# Single-residue edits in a minibinder against a Bacillus DUF4304 protein

The target is a DUF4304 domain-containing protein from Bacillus.

Target sequence: MVTQNILDQIIKHTIVPTMKNEEFKKSGKNFYKELQELGWCLQLQSNKWNTVEQVEMRINTGIFIPFLYELEWKQPLPKFPKEYDCIGRKSVGELKSLKQDYWYQIDTSTDIDQLSQKIKEDLENTVLPYFEDYQTLHGVVEGIQNKKLSPGGSLNYAILLAMIGEIETAKRLLEKEYRSTSYGSQRAVIKRISKELSIELQLTK

Starting binder sequence: GLLLYDITLREEDDLKEYLKRIGIDPEFAKKVIDNPGAVLIKKIKFEGLEITVAIVVTIENNSYPLNVYDITKQ

Modelled complex:
Amino acid sequence: MVTQNILDQIIKHTIVPTMKNEEFKKSGKNFYKELQELGWCLQLQSNKWNTVEQVEMRINTGIFIPFLYELEWKQPLPKFPKEYDCIGRKSVGELKSLKQDYWYQIDTSTDIDQLSQKIKEDLENTVLPYFEDYQTLHGVVEGIQNKKLSPGGSLNYAILLAMIGEIETAKRLLEKEYRSTSYGSQRAVIKRISKELSIELQLTK
Amino acid sequence: GLLLYDITLREEDDLKEYLKRIGIDPEFAKKVIDNPGAVLIKKIKFEGLEITVAIVVTIENNSYPLNVYDITKQ
């Protein structure tokens, strides 16, 4: 497995030290940094089509917001959040605004030092700046308002507004969704969320 | 009524851990993990309403149809 060994060397000698220098913890192919209000997830993804002669790896990122997770699942928080637990899920290619999917290519002729430097530059100049924009819930709300970050769920923006103290705006968004949905199940969810947020909705019909 | 949740997992290996995170019994999960994802159906009662919760779990780049599993008793 020569090409997989090259990838493993890049992970061990470049990716892991870079992420650990920024105080991420590692579990398997996943990295997580816990902050006060939220966390940052990074995942190393193997291509399904990898062979002994060629290996592809993609880097994916996400923003883990514990309160959104708890509202949705009513389960204990995961010990190690994963990228699929997050909002703002983006690959490095998406962060660089590339037109095509962006996989790091490794074969038996790969210059390990050159590829390692490219990956390190992507982590330092693309991934970490993305995370640094989202250190707080206020930053997340601002990113959503500026259309730089997807809230991930139809009610998440209202929930996040409530979490940062924008209660009246959150209330109006929840009331608007309550009145506009044609589904009783969605109205029931909105009532549950309002109770969890301690927001009294003016529900008329 | 229907509540629909949709999630894309990056790899097939993520499916087992995801099922565990949403509270699926490990023995039942064994029936699901050999698939390229799943539609998980759970009927609940909430504030006098019978609600069907559907969780569509897709593995990225999967082209196969998803099997449907009733998890109401999970």

All structures and binding effects described here are computed predictions, not measurements.

## 1. Glu17→Trp

The starting binder serves as the template. Its Glu17, in the first helix, only grazes target Lys82 and Tyr84. With Glu17→Trp, the modelled interaction gets weaker, and the edit is dropped. The indole engages those residues no more closely, while binder Arg21 gains contact with target Tyr69 but loses a hydrogen bond to the target's Phe80 backbone. The large ring probably finds little surface to bury.

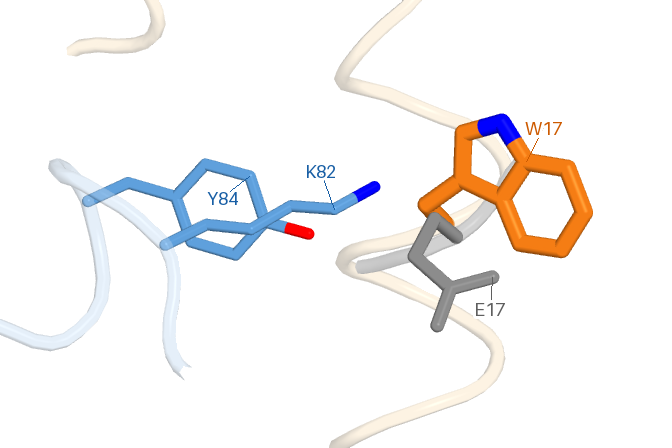
Glu17→Trp, with the old side chain in gray, the new one in orange, and target Lys82 and Tyr84 in blue. These views use one predicted model apiece and draw its polar contacts as dashes; the description keeps to bonds found in a majority of the models.

## 2. Tyr18→Glu

Tyr18→Glu replaces a ring on the same helix that rests against target Trp73 and Tyr84. The predicted effect is strongly negative, so Tyr18 stays. The mutant cannot be placed reliably on the target, plausibly because a charged carboxylate is a poor substitute for aromatic packing.

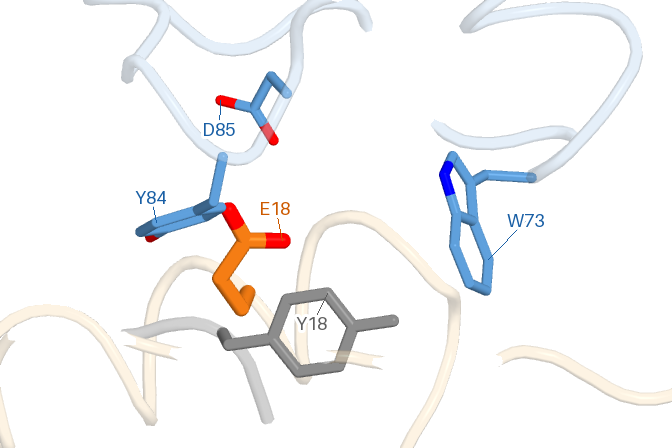
Tyr18→Glu overlaid on the template's pose, with target Trp73, Tyr84 and Asp85.

## 3. Glu11→Asp

Binder loop residue Glu11 forms a salt bridge with target Lys29, contacts Gln45 and hydrogen-bonds to the Ser46 backbone. Shortening it to aspartate has a roughly neutral predicted effect, and the template is unchanged. Asp11 keeps only the salt bridge, and a few contacts elsewhere also lapse, which suggests that the lost interactions contribute little.

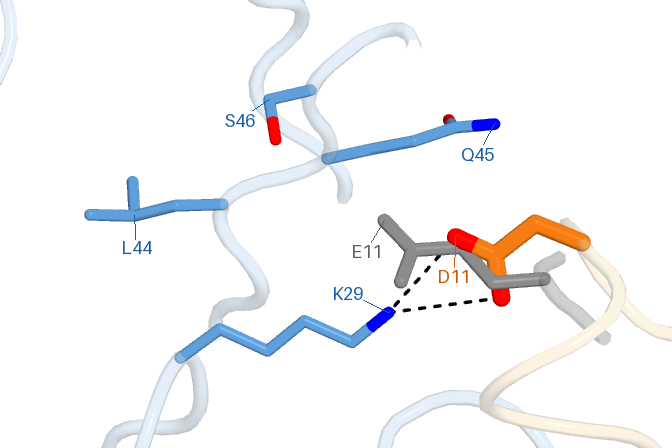
Glu11→Asp with target Lys29, Leu44, Gln45 and Ser46.

## 4. Arg21→Glu

Arg21→Glu reverses a charge in the binder's first helix. The arginine lies against target Pro78, Tyr84 and Asp85, hydrogen-bonds to Tyr84 and the Phe80 backbone, and pairs with Asp85 while sitting near the positive Lys82. The modelled interaction gets stronger, and this mutant becomes the template.

Glu21 keeps the Pro78 contact and hydrogen-bonds to target Tyr69, and binder Tyr18 gains a backbone hydrogen bond with target Tyr84. These bonds, with relief of repulsion from Lys82, may outweigh the lost contacts and the new proximity of like charges at Asp85.

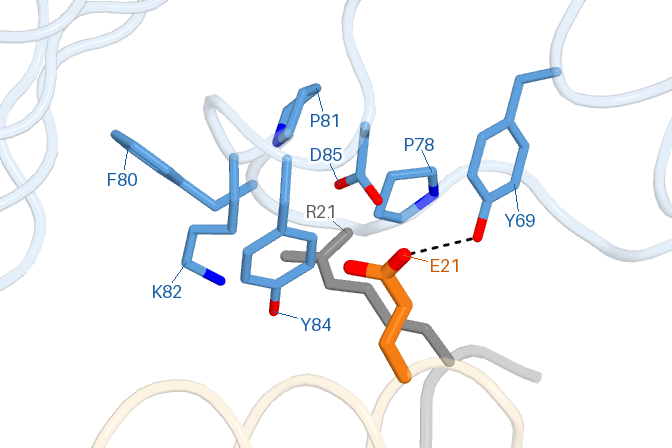
Arg21→Glu among target Tyr69, Pro78, Phe80, Lys82, Tyr84 and Asp85.

## 5. Arg10→Asn

Binder loop residue Arg10 contacts target Gln43, Gln45, Asn60 and Glu83. It makes a backbone hydrogen bond with Gln45 and a salt bridge with Glu83, but lies near target Arg58 and Arg89. Arg10→Asn makes the modelled interaction much weaker and is discarded. No dependable pose emerges. Arginine's reach and charge appear to be worth more than any repulsion from its neighbours costs.

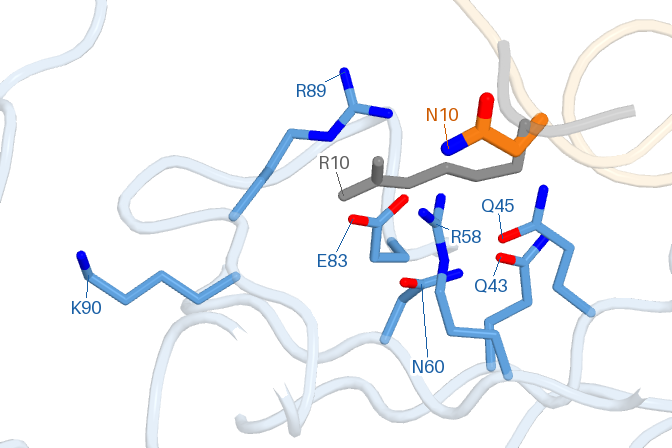
Arg10→Asn overlaid on the template's pose, near target Gln43, Gln45, Arg58, Asn60, Glu83 and Arg89.

## 6. Gly1→Met

Gly1→Met adds a side chain at the binder's N-terminus, where glycine just brushes target Ser185. The modelled interaction is about the same, and the template keeps glycine. Met1 settles against target Gly184 and Ser185 while binder Ile51 loses its Ser185 contact, so one contact may simply replace another.

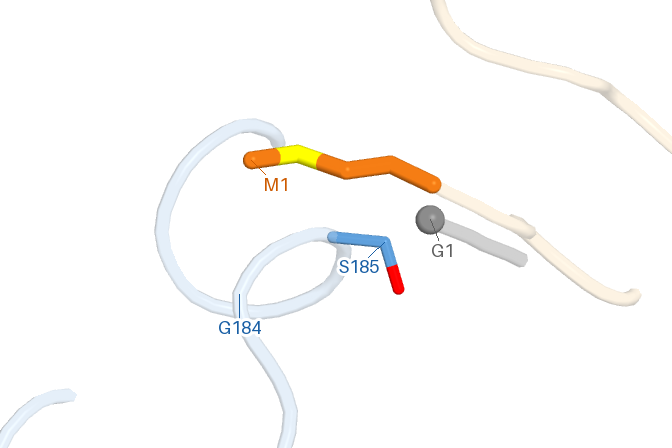
Gly1→Met beside target Gly184 and Ser185.

## 7. Glu60→Lys

Glu60, in a binder loop, hydrogen-bonds to target Gln45 and forms a salt bridge with Arg58. Changing it to lysine has a large negative predicted effect, and Glu60 is retained. The mutant's placement is uncertain. A likely cause is that attraction to Arg58 turns into repulsion.

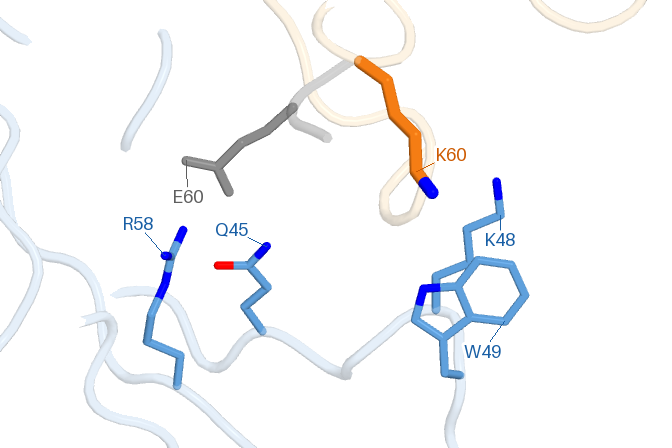
Glu60→Lys overlaid on the template's pose, with target Gln45, Lys48, Trp49 and Arg58.

## 8. Ile22→Thr

Ile22→Thr alters a first-helix residue that meets target Trp73 in the starting design but only skims target Gln75 in the template. The modelled interaction weakens, and the edit is not kept. Thr22 has no persistent target contact. So small a change explains little, although a smaller, polar residue may suit the aromatic surroundings less well.

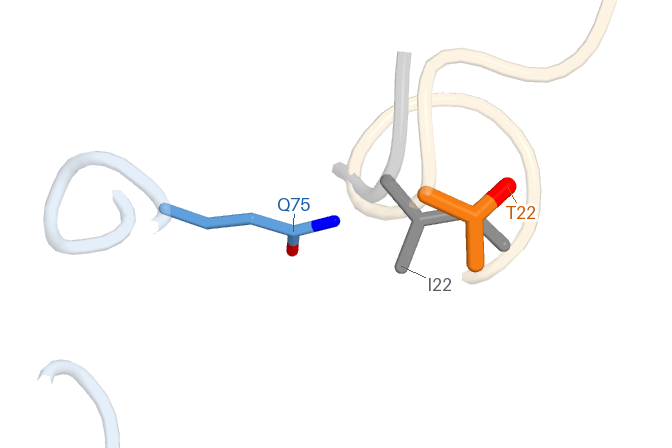
Ile22→Thr near target Gln75.

## 9. Asp14→Gln

In the template's first helix, Asp14 hydrogen-bonds to target Gln43 and leans on Tyr84. For Asp14→Gln, the predicted effect is strongly negative, so aspartate remains. There is no trustworthy pose from which to read a cause. The longer polar amide may be hard to accommodate, but the result does not establish a need for negative charge.

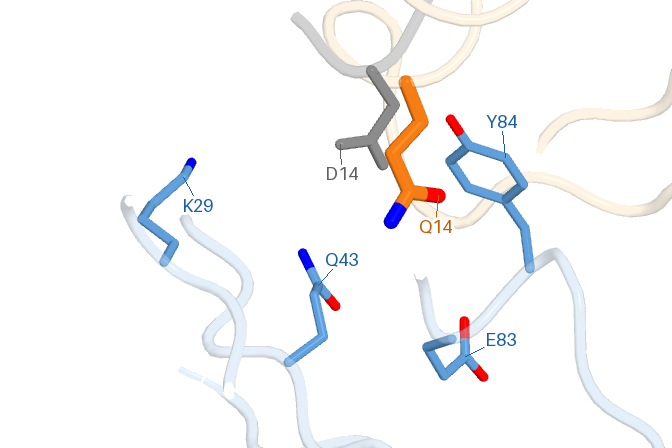
Asp14→Gln with target Lys29, Gln43, Glu83 and Tyr84.

## 10. Ile7→Asp

Ile7→Asp puts an acid on the binder's first strand, where isoleucine sits against target Tyr84. The modelled interaction becomes far weaker, and the mutant is set aside. Its bound arrangement is unresolved. A short, charged side chain would probably shed water beside the ring without reaching a compensating partner.

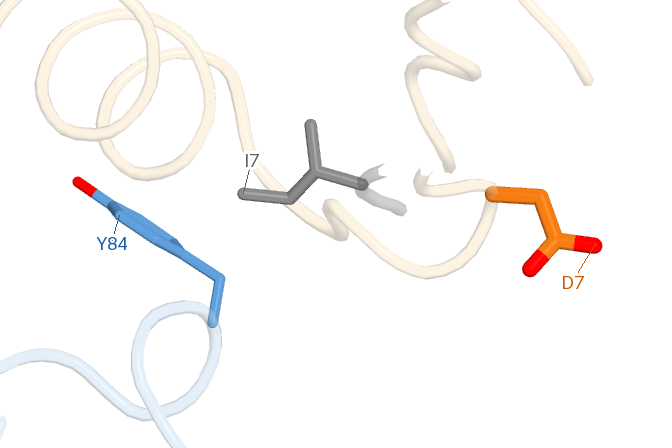
Ile7→Asp overlaid on the template's pose, beside target Tyr84.

## 11. Glu47→Asp

Binder loop residue Glu47 forms a salt bridge with target Lys195. Glu47→Asp leaves the modelled interaction essentially unchanged and is not adopted. Asp47 loses the bridge and makes only glancing contact with target Lys191. The ion pair seems dispensable, as is common when water competes for both charges.

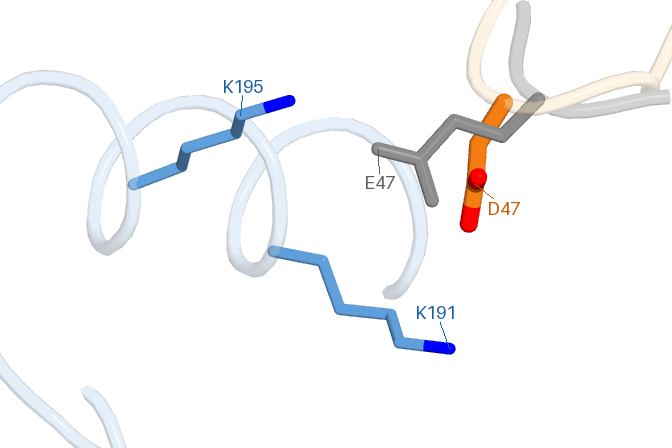
Glu47→Asp with target Lys191 and Lys195.

## 12. Asn67→Gln

Asn67→Gln lengthens a residue on the binder's fourth strand that has no stable contact with the target. The predicted effect is positive, and the edit joins Glu21 in the template.

Gln67 also lacks a stable contact, but the pose shifts. Binder Leu2 trades its backbone hydrogen bond with target Ser185 for packing against Tyr183 and Gln186. Binder Tyr18 regains contact with target Trp73, while binder Leu3 leaves target Ser185 and Val189. The benefit is presumably indirect, and the contacts do not show how the edit causes the shift.

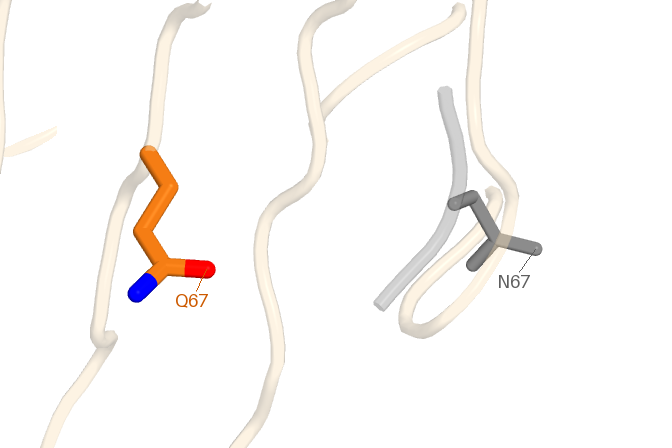
Asn67→Gln with the previous binder overlaid on the new pose and no target residue close enough to draw.

## 13. Phe46→Leu

On the binder's second strand, Phe46 covers target Ser185 and Val189. Substituting leucine makes little difference to the modelled interaction, and the template keeps Phe46. Leu46 only brushes Ser185, suggesting that the ring's packing is not essential.

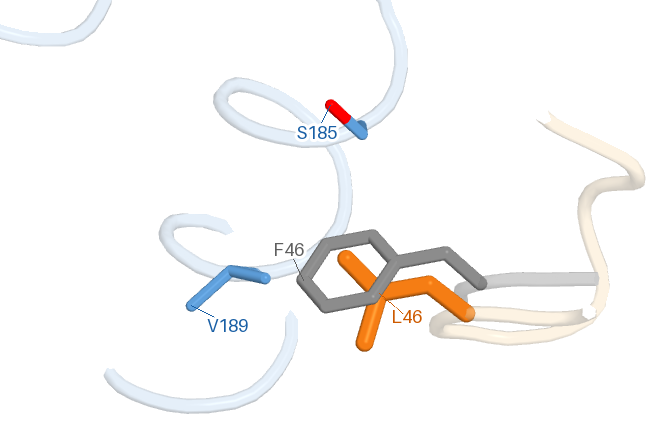
Phe46→Leu beside target Ser185 and Val189.

## 14. Ile51→Ala

Ile51→Ala trims a side chain on the binder's third strand that contacts target Ser185. The modelled interaction gets much weaker, so Ile51 stays. Ala51 still touches Ser185, but the pose moves. Binder Leu2 and Leu3 form backbone hydrogen bonds with Ser185, and Leu3 meets target Gln186. Meanwhile, Leu2 leaves target Tyr183 and Gln186, and binder Tyr18 leaves target Trp73. The packing gained with Gln67 is thus undone, suggesting that isoleucine's bulk supports that arrangement.

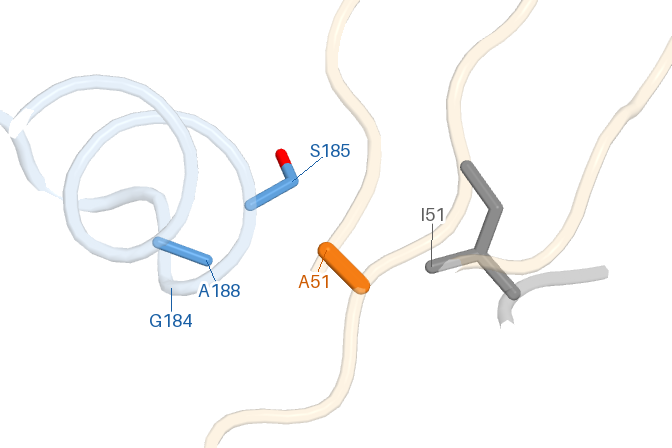
Ile51→Ala with the previous binder overlaid on the new pose, near target Gly184, Ser185 and Ala188.

## 15. Ile7→Gln

Ile7→Gln replaces the binder isoleucine lying against target Tyr84 with an uncharged amide. The predicted effect is about neutral, and the edit is not carried forward. Gln7 hydrogen-bonds to target Arg89 and the Tyr84 backbone, while binder Tyr5 and Arg10 gain packing with target Trp73 and Glu83, respectively. Unlike aspartate, glutamine apparently reaches polar partners that offset the lost hydrophobic contact.

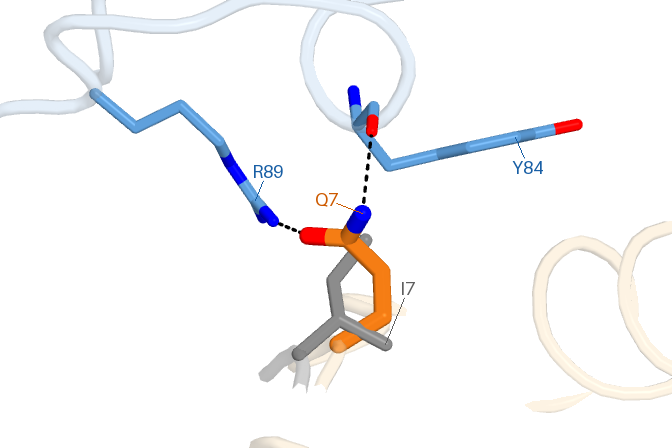
Ile7→Gln with target Tyr84 and Arg89.

## 16. Asp14→Leu

Asp14→Leu puts a nonpolar side chain where the binder's aspartate hydrogen-bonds to target Gln43 and touches Tyr84. The modelled interaction holds roughly steady, and the template is unchanged. Leu14 loses the hydrogen bond but keeps the Tyr84 contact. Binder Arg10 gains packing with target Glu83, and binder Glu17 forms a salt bridge with target Lys82. Leucine branches at the same carbon as aspartate, whereas glutamine extends farther, so shape may matter more than charge here.

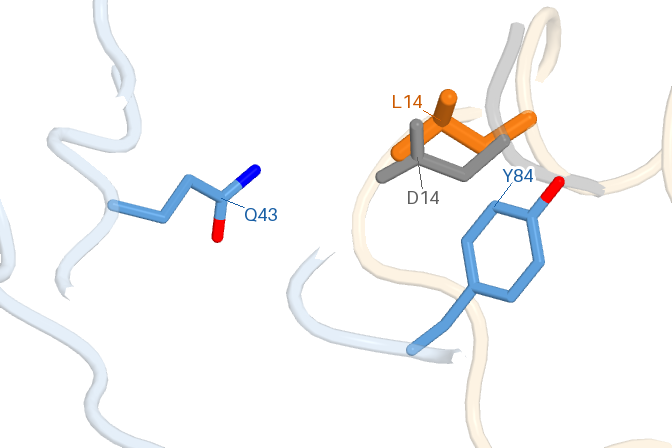
Asp14→Leu with target Gln43 and Tyr84.

## The final design and what the predictions favor

The best design combines Arg21→Glu and Asn67→Gln, and its modelled interaction is much stronger than that of the starting binder.

Final binder sequence: GLLLYDITLREEDDLKEYLKEIGIDPEFAKKVIDNPGAVLIKKIKFEGLEITVAIVVTIENNSYPLQVYDITKQ

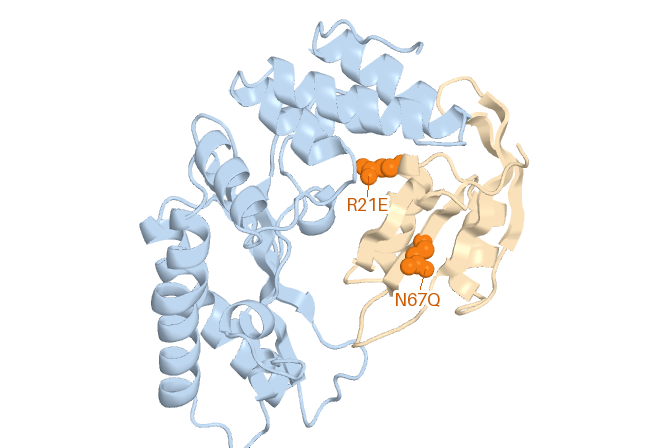
The final complex, with the target in pale blue, the binder in pale orange, and the side chains from Arg21→Glu and Asn67→Gln as orange spheres.

The predictions favor covering the target's aromatic residues. In the confidently modelled final complex, binder Ile7, Leu9, Asp14 and Tyr18 meet target Tyr84, while binder Tyr18, Glu21 and Ile22 meet target Trp73. Among the side chains tried, the preferred ones are aromatic tyrosine at binder position 18, acidic glutamate at 21 and hydrophobic isoleucine at 22. Position 7 accepts isoleucine or glutamine, and position 14 accepts aspartate or the similarly shaped leucine.

At the target's polar surface around Gln45, the predictions favor the binder's long, positive Arg10, paired with target Glu83. They also prefer glutamate to lysine at binder position 60, although in the final complex that loop engages target Gln45 and Arg58 through Asn61, Asn62 and Ser63. The binder's bulky Ile51 and its Gln67 appear to support the preferred pose, whereas positions 1, 11, 46 and 47 tolerate the edits tried.

The changes to avoid in the binder, according to these predictions, are acids at positions 7 and 18, a short neutral residue at 10, glutamine at 14, tryptophan at 17, smaller side chains at 22 and 51, and a positive charge at 60.